Editing a minibinder against a tyrosinase copper-binding domain-containing protein

The target is a tyrosinase copper-binding domain-containing protein from leotiomyceta.

Target sequence: MRLAGVLFSLALLHLASGVPHGSRTTCSNPPVRKEWRQLSAEEKAEYIAAVQCLTTLDPKSGLDGTANRFDDFQAVHSNQTPSIHWVGHFALWHRYFVASYEKSLREECGYTGAQPYWNWSLDASTNLSSTAIFETEIFDPDTGFGGNGAWVEITDPADNPFNLTGRTGGGCVKTGPFTPDKFQLHHSGGGCLKRDFIPWIMNSFAAQSLVDWVQSQPDYTSFARALENIPDFSEPNIHGSGHFGAGGVLGTLGNQYESPGDPLFYLHHGNLDRILWEWQQQDLPTRLHQVGGPIEPLDYSGKNVTLDFTVNIGALAGNATLEQLLSTNGDVLCYTYDTA

Starting binder sequence: RRRRELSDEEIEEREKKMLKFADRIYERVKKILKKSNNKEFKKLFEKFDKRFEKFKDILENPDPDDKEEILAEMMKFLMVIQEAIYIAKKDKRR

Backbone model:
Amino acid sequence: MRLAGVLFSLALLHLASGVPHGSRTTCSNPPVRKEWRQLSAEEKAEYIAAVQCLTTLDPKSGLDGTANRFDDFQAVHSNQTPSIHWVGHFALWHRYFVASYEKSLREECGYTGAQPYWNWSLDASTNLSSTAIFETEIFDPDTGFGGNGAWVEITDPADNPFNLTGRTGGGCVKTGPFTPDKFQLHHSGGGCLKRDFIPWIMNSFAAQSLVDWVQSQPDYTSFARALENIPDFSEPNIHGSGHFGAGGVLGTLGNQYESPGDPLFYLHHGNLDRILWEWQQQDLPTRLHQVGGPIEPLDYSGKNVTLDFTVNIGALAGNATLEQLLSTNGDVLCYTYDTA
Amino acid sequence: RRRRELSDEEIEEREKKMLKFADRIYERVKKILKKSNNKEFKKLFEKFDKRFEKFKDILENPDPDDKEEILAEMMKFLMVIQEAIYIAKKDKRR
């Protein structure tokens, strides 16, 4: 009886191992994504060099306004912008998008690390006028991404439709590896990388108390709404932190369509993905099989996303389902975070 | 902060600010869209005009039990504004 039970169990194990849905067995040695200031000077330099390398490679997307491989990522995001915000799949679409960028840095540019993230909540001040968050290592002109853009006055109110106050930049970045002489954008008319720091937005939208509130949500649907603060766009929200805090009104990060043209985009969304990942760790395995929220932007009476809902990131990678993207340690995604 | 519910007085004040802001932005974006002979802009202007009228009607005749609808309609209006500005800037650069 014991011998027969063992043989039956081994037979079941062989049958189970043949089932395609065995995601845990396909990701060994996941790279560890680290916060920017946990990288050595050499690791920081390697990452920035890999980003710059993407600008030396031919485009592959076939999209208009792409002159190099870096442009491909901006163009794919821009093309899909109307369908990937204020929807149930917002967080998992951007998870896949950033993961495809990380894969390209490794496979096309020889990057040996994982995608770093920008944990702005470490530096947000309750003094909303403080500029200390912009004086941190990620903005360092020698080791980081450089700082603010030159001052540009807005003379047409339609160029500031949200009437955001406290702008300090708006022109081309002045320091670091992405100044106009070193880095050019080509999609949608192109030009220099722009930044437009707004201290009160950065400090209030990046507050650790907002991260804690987002991570306190009881299910995926409420988490996803909290991440973008749907529908109360007038209140601080962590998605808007890097976008409006560093991008402001005229900066590349502040442009809903073109924001991936700033290399900081990938560290900002890396941080949002870390926040999602940590939220999932609070209730495993339940949060690896849970999605929700609308397919169409802000359509709460319409259809919701499901586990078999398919994410498309254009020519950047193959299609994936939300179920496949919920795990960062499976057959589609393979990474973890330094906060484990 | 985000966990407290807004009072009826706070919501009414937001609605007044939203309406004043929407009127100002509508006139500016209308000017941008009317400058172009682009066929895409004609369709976008019709969408923008329709969305503005719906949003204005909701703000002027709010259902006190439908706070989420007011905020969602404001966001949908702002999405159309952002689309209009994006297309206008893209067309200008071509």
């Amino acid at each position: 009886m014991r011998l027969a039970g063992v043989l039956f169990s081994l037979a079941l194990l062989h049958l189970a191992s043949g089932v395609p849905h065995g995601s845990r067995t396909t990701c060994s040695n996941p790279p560890v994504r680290k916060e920017w200031r946990q990288l050595s000077a050499e690791e920081k330099a390697e990452y920035i060099a890999a980003v710059q390398c993407l600008t030396t490679l031919d485009p592959k997307s076939g999209l208009d306004g792409t002159a190099n491989r870096f442009d491909d990522f901006q163009a794919v995001h821009s093309n899909q912008t109307p369908s990937i915000h204020w929807v149930g799949h917002f967080a998992l679409w951007h998870r896949y998008f950033v993961a495809s960028y990380e894969k390209s840095l490794r496979e096309e540019c020889g990057y040996t690390g994982a995608q770093p993230y920008w944990n702005w909540s470490l530096d947000a001040s309750t003094n909303l006028s403080s500029t200390a968050i912009f004086e941190t290592e990620i903005f360092d002109p020698d080791t980081g991404f450089g700082g603010n853009g030159a001052w540009v006055e807005i003379t047409d109110p339609a160029d500031n439709p949200f009437n955001l106050t406290g702008r300090t930049g708006g022109g081309c970045v002045k320091t670091g590896p992405f100044t106009p002489d070193k880095f050019q954008l080509h999609h949608s008319g192109g030009g220099c990388l722009k930044r437009d720091f707004i201290p009160w937005i950065m400090n209030s939208f990046a507050a650790q108390s907002l991260v804690d509130w987002v991570q306190s949500q009881p299910d995926y649907t409420s988490f996803a709404r909290a991440l973008e603060n749907i529908p109360d766009f007038s209140e601080p929200n962590i998605h808007g932190s890097g976008h409006f805090g560093a991008g402001g009104v005229l900066g590349t990060l502040g442009n809903q369509y073109e924001s991936p043209g700033d290399p900081l985009f990938y560290l900002h969304h890396g941080n949002l993905d870390r926040i999602l990942w940590e939220w999932q760790q609070q209730d495993l395995p339940t949060r690896l099989h849970q999605v929700g929220g609308p397919i169409e932007p802000l359509d709460y009476s319409g259809k919701n996303v499901t586990l078999d809902f398919t994410v498309n990131i254009g020519a950047l990678a193959g299609n994936a389902t939300l179920e496949q993207l919920l795990s960062t340690n499976g057959d589609v995604l393979c990474y973890t975070y330094d906060t484990a | 902060r985000r966990r407290r519910e807004l009072s009826d007085e706070e919501i009414e004040e937001r609605e007044k600010k939203m309406l004043k802001f929407a009127d100002r932005i509508y006139e500016r974006v209308k000017k941008i869209l009317k400058k172009s002979n682009n066929k895409e802009f004609k369709k976008l202007f019709e969408k923008f005009d329709k969305r503005f009228e719906k949003f204005k009607d909701i703000l002027e005749n709010p259902d006190p039990d439908d706070k989420e609808e007011i905020l969602a309609e404001m966001m949908k209006f702002l999405m159309v504004i952002q689309e209009a500005i994006y297309i206008a800037k893209k067309d200008k650069r071509r």

Every structure and outcome here is a computed prediction, and none comes from a laboratory measurement.

Step 1 changes binder Ile85 to Leu, in helix 3, and predicted binding is about the same as for the parent, the best design so far. Ile85 rests against target Pro161, while the leucine only grazes that proline and target Ala158. The two side chains are equal in size and both hydrophobic, and the closer fit of isoleucine seems to count for little. The starting design remains the parent.

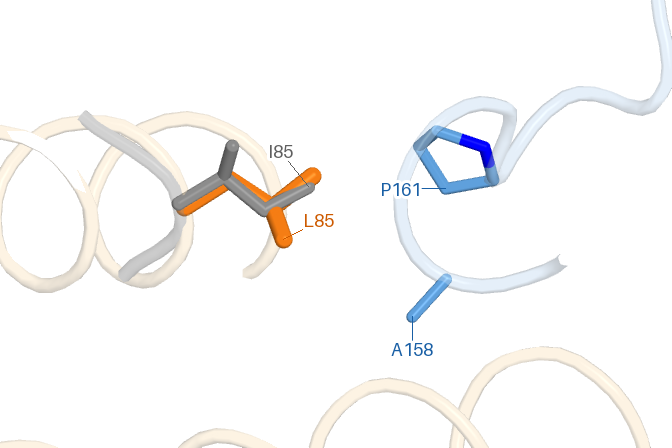
Binder Ile85 to Leu, with the old side chain in gray, the new one in orange, and target Ala158 and Pro161 in blue. Throughout, dashed lines are the polar contacts of just the one model drawn; the discussion ignores those that don't recur across predictions.

Step 2 changes binder Ala72 to Asp, also in helix 3, and the computed result is worse than the parent. The alanine's methyl group lies against target Tyr300, but with aspartate the binder cannot be placed reliably, so there are no new contacts to read. A likely reason is that a carboxylate pressed against an aromatic ring gives up water without gaining a charged partner. The edit is dropped.

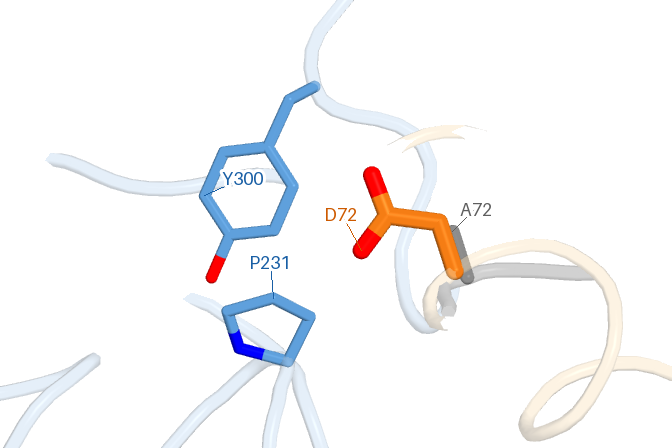
Binder Ala72 to Asp, with target Pro231 and Tyr300.

Step 3 combines Leu71 to Ser with Tyr86 to Met in the binder's helix 3, and the variant is modelled to bind less favorably than the parent. Leu71 sits against target Pro231 and Asp232. Binder Tyr86 hydrogen bonds to target Ser78 and Glu258 and leans on Tyr257 and Glu258. The variant has no dependable docked position. Serine removes most of leucine's nonpolar surface, and methionine lacks tyrosine's ring and hydroxyl, so either edit could be responsible. Neither is kept.

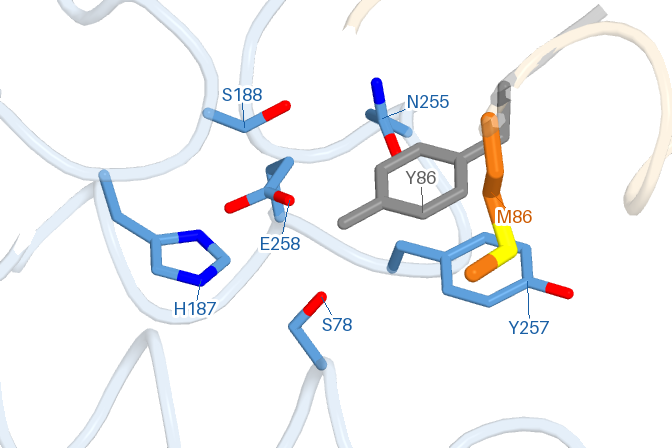
Binder Tyr86 to Met, with the variant laid onto the parent's pose beside target Ser78, Tyr257 and Glu258.

Step 4 grafts Arg3 to Phe and Ile25 to His onto the parent, which improves its predicted grip on the target. In the binder's opening loop, Arg3 only brushes target Trp213, whereas phenylalanine settles against Ser209, Leu210 and Trp213, a largely nonpolar patch that should suit an aromatic ring. In helix 1, Ile25 contacts target Pro161, and the histidine contacts Ala158 instead.

The whole binder also shifts. Its Arg2 now lies against target Asp232 and forms a salt bridge with it, and its Arg4 pairs with target Glu235. Meanwhile binder Arg28, Ile32 and Gln82 lose their respective contacts with target Pro157, Ala158 and Phe162. The gain could come from either edit or from the rearrangement they produce together. Both are carried into the new parent.

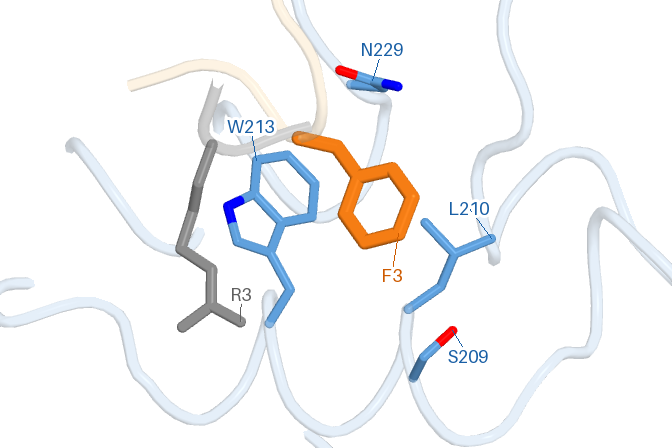
Binder Arg3 to Phe, with target Ser209, Leu210, Trp213 and Asn229.

Step 5 changes Glu83 to Lys in the binder's helix 3, and this strongly disfavors predicted binding. Glu83 lies against target Tyr257, and the lysine variant finds no convincing placement. The glutamate has no salt bridge to the target, so its contacts alone do not explain a loss this large, though the reversal of charge may matter. The parent keeps Glu83.

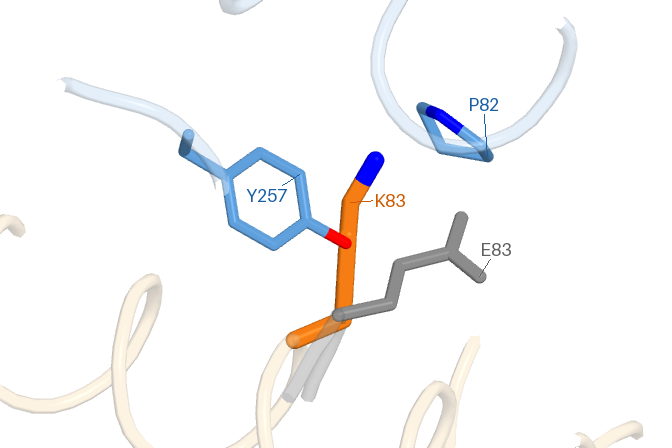
Binder Glu83 to Lys, with target Pro82 and Tyr257.

Step 6 changes binder Lys76 to Glu, and according to the prediction the binder becomes far worse at holding the target. From helix 3, Lys76 presses on target Leu298, and after the edit the arrangement of the complex is uncertain. Lysine's long hydrocarbon stem can act as a nonpolar surface. Glutamate has a shorter stem and brings negative charge toward a target loop that already carries Asp299, which may account for the loss. The edit is discarded.

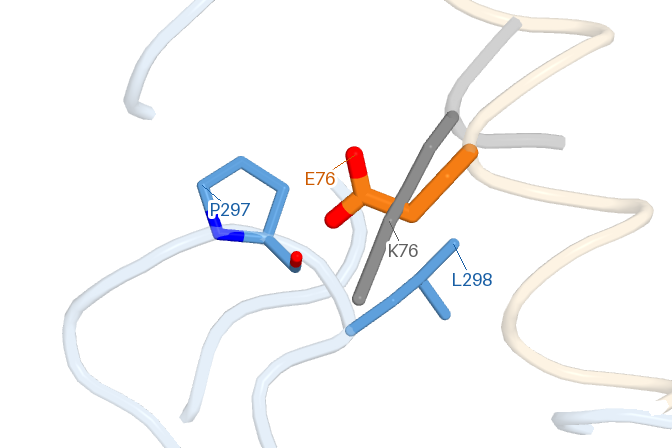
Binder Lys76 to Glu, with target Pro297 and Leu298.

Step 7 pairs Arg1 to Glu with Glu83 to Lys in the binder, and the prediction is a large regression from the parent. Before the edits, Arg1 at the tip of the opening loop touches target Pro218, and Glu83 touches target Tyr257. Afterward no binding mode can be trusted. Lys83 alone is very damaging in step 5, so this shows only that Glu1 fails to rescue it. The parent stands.

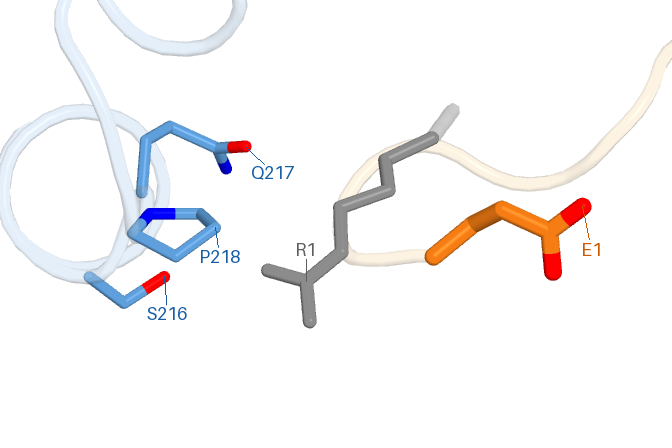
Binder Arg1 to Glu, with the variant laid onto the parent's pose beside target Ser216, Gln217 and Pro218.

Step 8 changes Arg94 to Ala at the binder's C-terminus, and against the parent it is computed to be worse. The arginine forms a salt bridge with target Asp64, while the short, uncharged alanine makes no lasting contact. Binder Leu71 gains a contact with target Asp232, but this apparently does not make up for the missing charge pair. Arg94 stays.

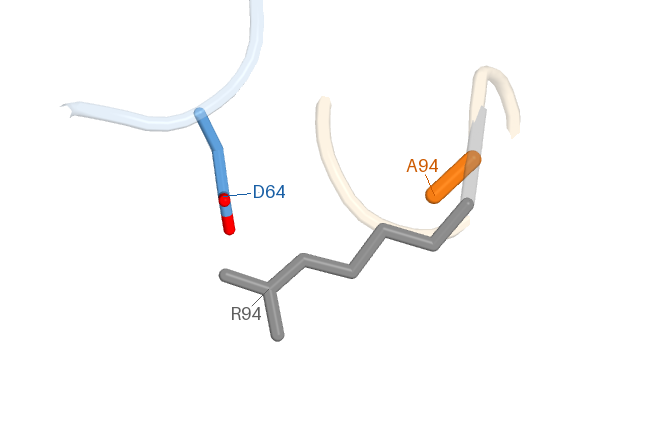
Binder Arg94 to Ala, with target Asp64.

Step 9 changes binder Glu68 to Val, in helix 3, and in the modelled complex the variant binds less favorably than the parent. Both side chains lie against target Pro231, but only glutamate forms a salt bridge with target Arg225, which suggests that charge is what matters here. Elsewhere, binder Arg2 loses its packing and salt bridge with target Asp232, binder Phe3 leaves target Ser209, and binder Gln82 regains target Phe162, so the cost may be spread more widely. The edit is not kept.

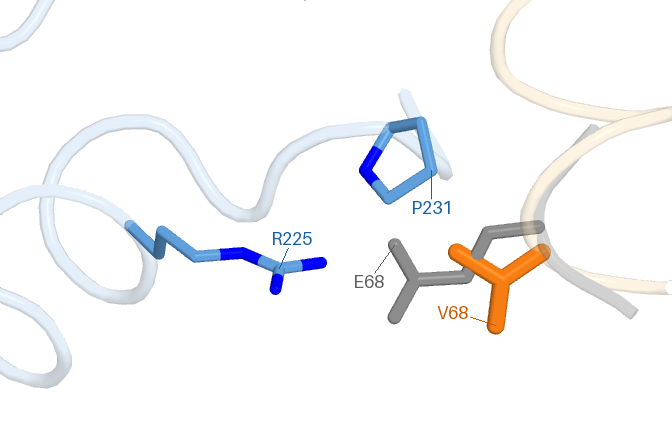
Binder Glu68 to Val, with target Arg225 and Pro231.

Step 10 puts Phe21 to Tyr into the parent's helix 1, leaving its predicted grip essentially unchanged. Either ring rests on target Pro161, a common pairing between aromatic residues and proline. The added hydroxyl finds no hydrogen bond partner on the target, which fits the neutral result. The parent retains Phe21.

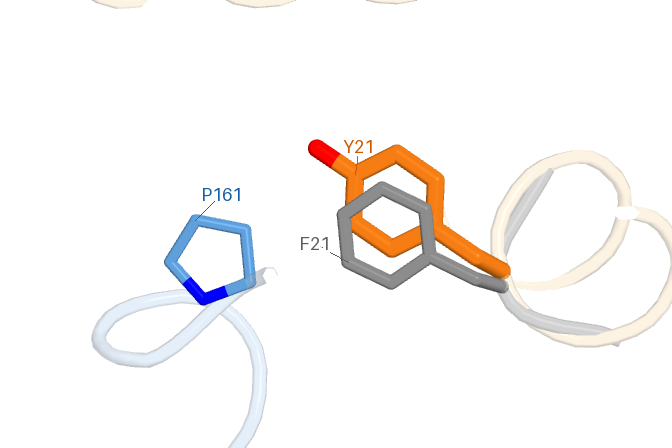
Binder Phe21 to Tyr, with target Pro161.

Step 11 changes binder Tyr86 to Thr, which is predicted to weaken binding greatly. In this parent the tyrosine lies against target Tyr257 and Glu258, and with threonine the binder has no well-defined seat. A short, branched side chain probably cannot span the same gap, and it is also less comfortable in a helix. Unlike step 3, this step isolates position 86 and points to a need for the large ring. The edit is dropped.

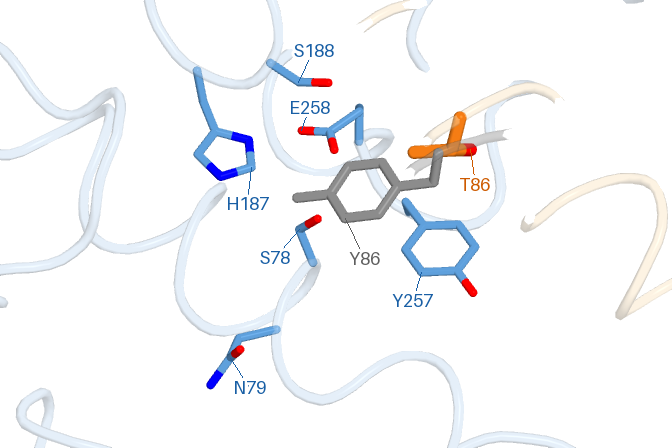
Binder Tyr86 to Thr, with target residues including Ser78, Tyr257 and Glu258.

Step 12 combines Arg24 to His and Arg28 to Lys in helix 1, and the prediction finds the binder about as good as the parent at holding the target. Arg24 skims target Pro157, and histidine is similarly peripheral to Pro157 and Ala158. Binder Arg28 forms salt bridges with target Asp156 and Asp159 and rests on Ala158. Lysine keeps the Asp156 and Ala158 contacts but gives up Asp159, apparently at little net cost. Neither edit is carried forward.

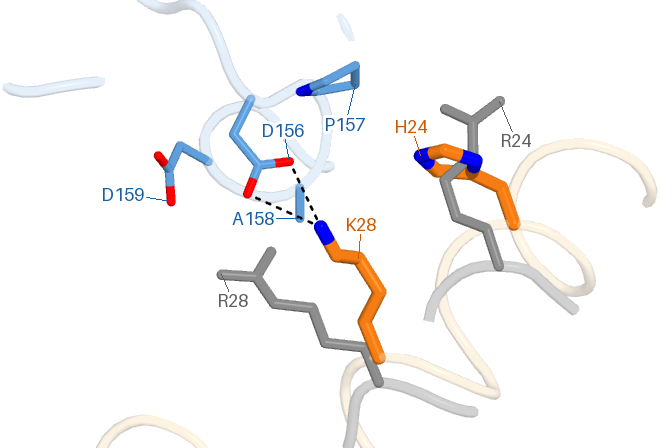
Binder Arg28 to Lys and Arg24 to His, with target Asp156, Pro157, Ala158 and Asp159.

Step 13 changes binder Ala72 to Ile, and the result is a predicted improvement on the parent. Here the alanine scarcely reaches target Phe233 and Leu298, while isoleucine makes firm contact with target Tyr300. The larger hydrophobic side chain probably fills space that alanine leaves open. A preference for nonpolar bulk also fits the poorer result with aspartate in step 2. Ile72 joins Phe3 and His25 in the new parent.

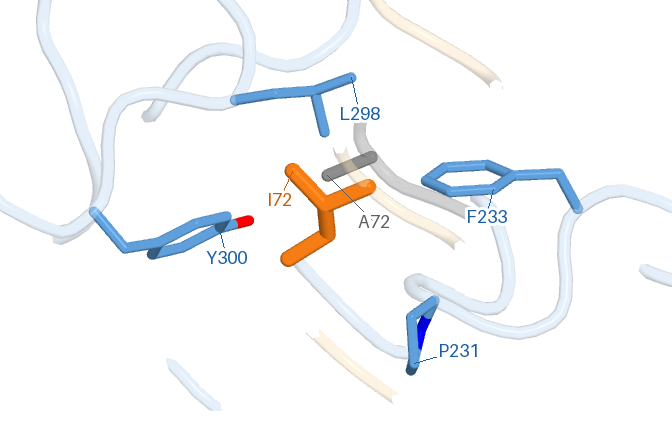
Binder Ala72 to Ile, with target Pro231, Phe233, Leu298 and Tyr300.

Step 14 combines Phe3 to Pro and Lys90 to His in the binder, and the computed outcome is roughly equivalent to the parent. In the current parent Phe3 has no consistent contact with the target, and proline has none either. In helix 3, Lys90 only grazes target Ser188, whereas histidine lies against it and forms a hydrogen bond. Binder Leu78 and Tyr86 also gain contacts with target Phe162 and Ser78, respectively. The contacts do not explain why these additions bring no net benefit. The parent is unchanged.

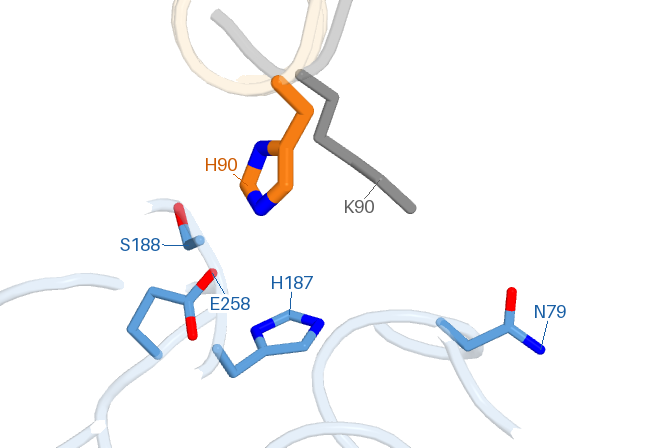
Binder Lys90 to His, with target Asn79, His187, Ser188 and Glu258.

Step 15 changes binder Arg28 to Leu, and the variant is modelled to bind more favorably than the parent. In this parent Arg28 rests on target Ala158 without the salt bridges seen in step 12, and leucine rests on the same residue. Earlier in helix 1, binder Lys17 gains packing and a hydrogen bond to the backbone at target Ser234, and binder Met18 meets target Phe233, while binder Phe21 leaves target Pro161. Leucine may suit the alanine's methyl group better than charged arginine or lysine, letting the helix settle differently. The edit is kept.

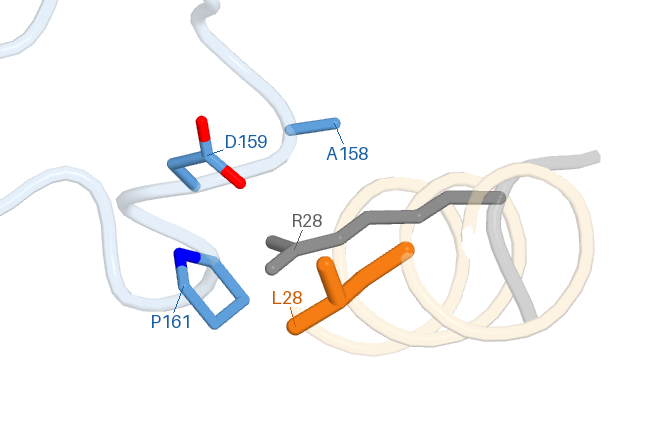
Binder Arg28 to Leu, with the old binder laid onto the new pose beside target Ala158, Asp159 and Pro161.

The best design overall carries Arg3 to Phe, Ile25 to His, Arg28 to Leu and Ala72 to Ile. It is predicted to bind far better than the starting design, and its interface is modelled with confidence.

Final binder sequence: RRFRELSDEEIEEREKKMLKFADRHYELVKKILKKSNNKEFKKLFEKFDKRFEKFKDILENPDPDDKEEILIEMMKFLMVIQEAIYIAKKDKRR

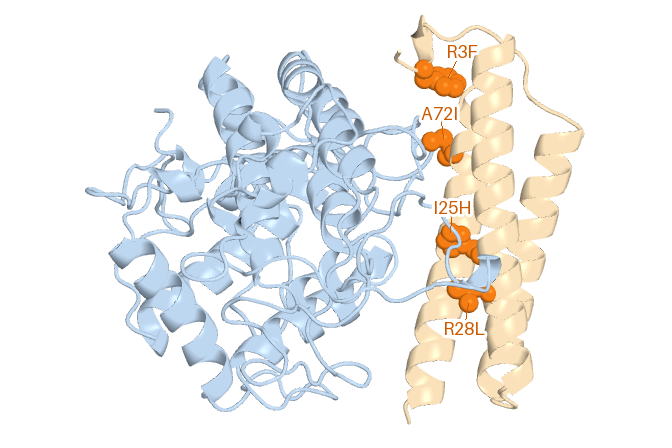
The whole final complex, with the target in pale blue, the binder in pale orange, and the side chains that differ from the start as orange spheres.

The predictions favor a binder whose helix 3 presents a nonpolar face to the target's loops. Binder Leu71 meets target Pro231, Ile72 and Met75 meet target Phe233 and Leu298, and Met75 and Met79 cover target Trp86, although those methionines are never varied. Position 72 does best with hydrophobic bulk, even though its exact partners differ between models. Flanking this face, the predictions favor an acid at binder position 68 for target Arg225, and tyrosine at position 86 to lie against target Tyr257 and hydrogen bond to Ser78 and Glu258.

On helix 1, they favor leucine at position 28 against target Ala158 and accept either phenylalanine or tyrosine at 21. In the final model, binder His25 covers target Pro161 and Phe162, and basic residues meet the target's acids: binder Arg14 pairs with Asp232 and Glu235, Lys17 with Glu235, and Lys31 with Asp156 and Asp159. Binder Phe3 ends up against target Pro231, but its shifting contacts and the neutral result in step 14 suggest that its ring is not essential.

The edits to avoid in the binder, according to these predictions, are an acid at 72, charge reversal at Lys76 or Glu83, a small residue in place of Tyr86, and removal of the charged side chains at Glu68 or Arg94, although the Arg94 salt bridge is absent from the final model.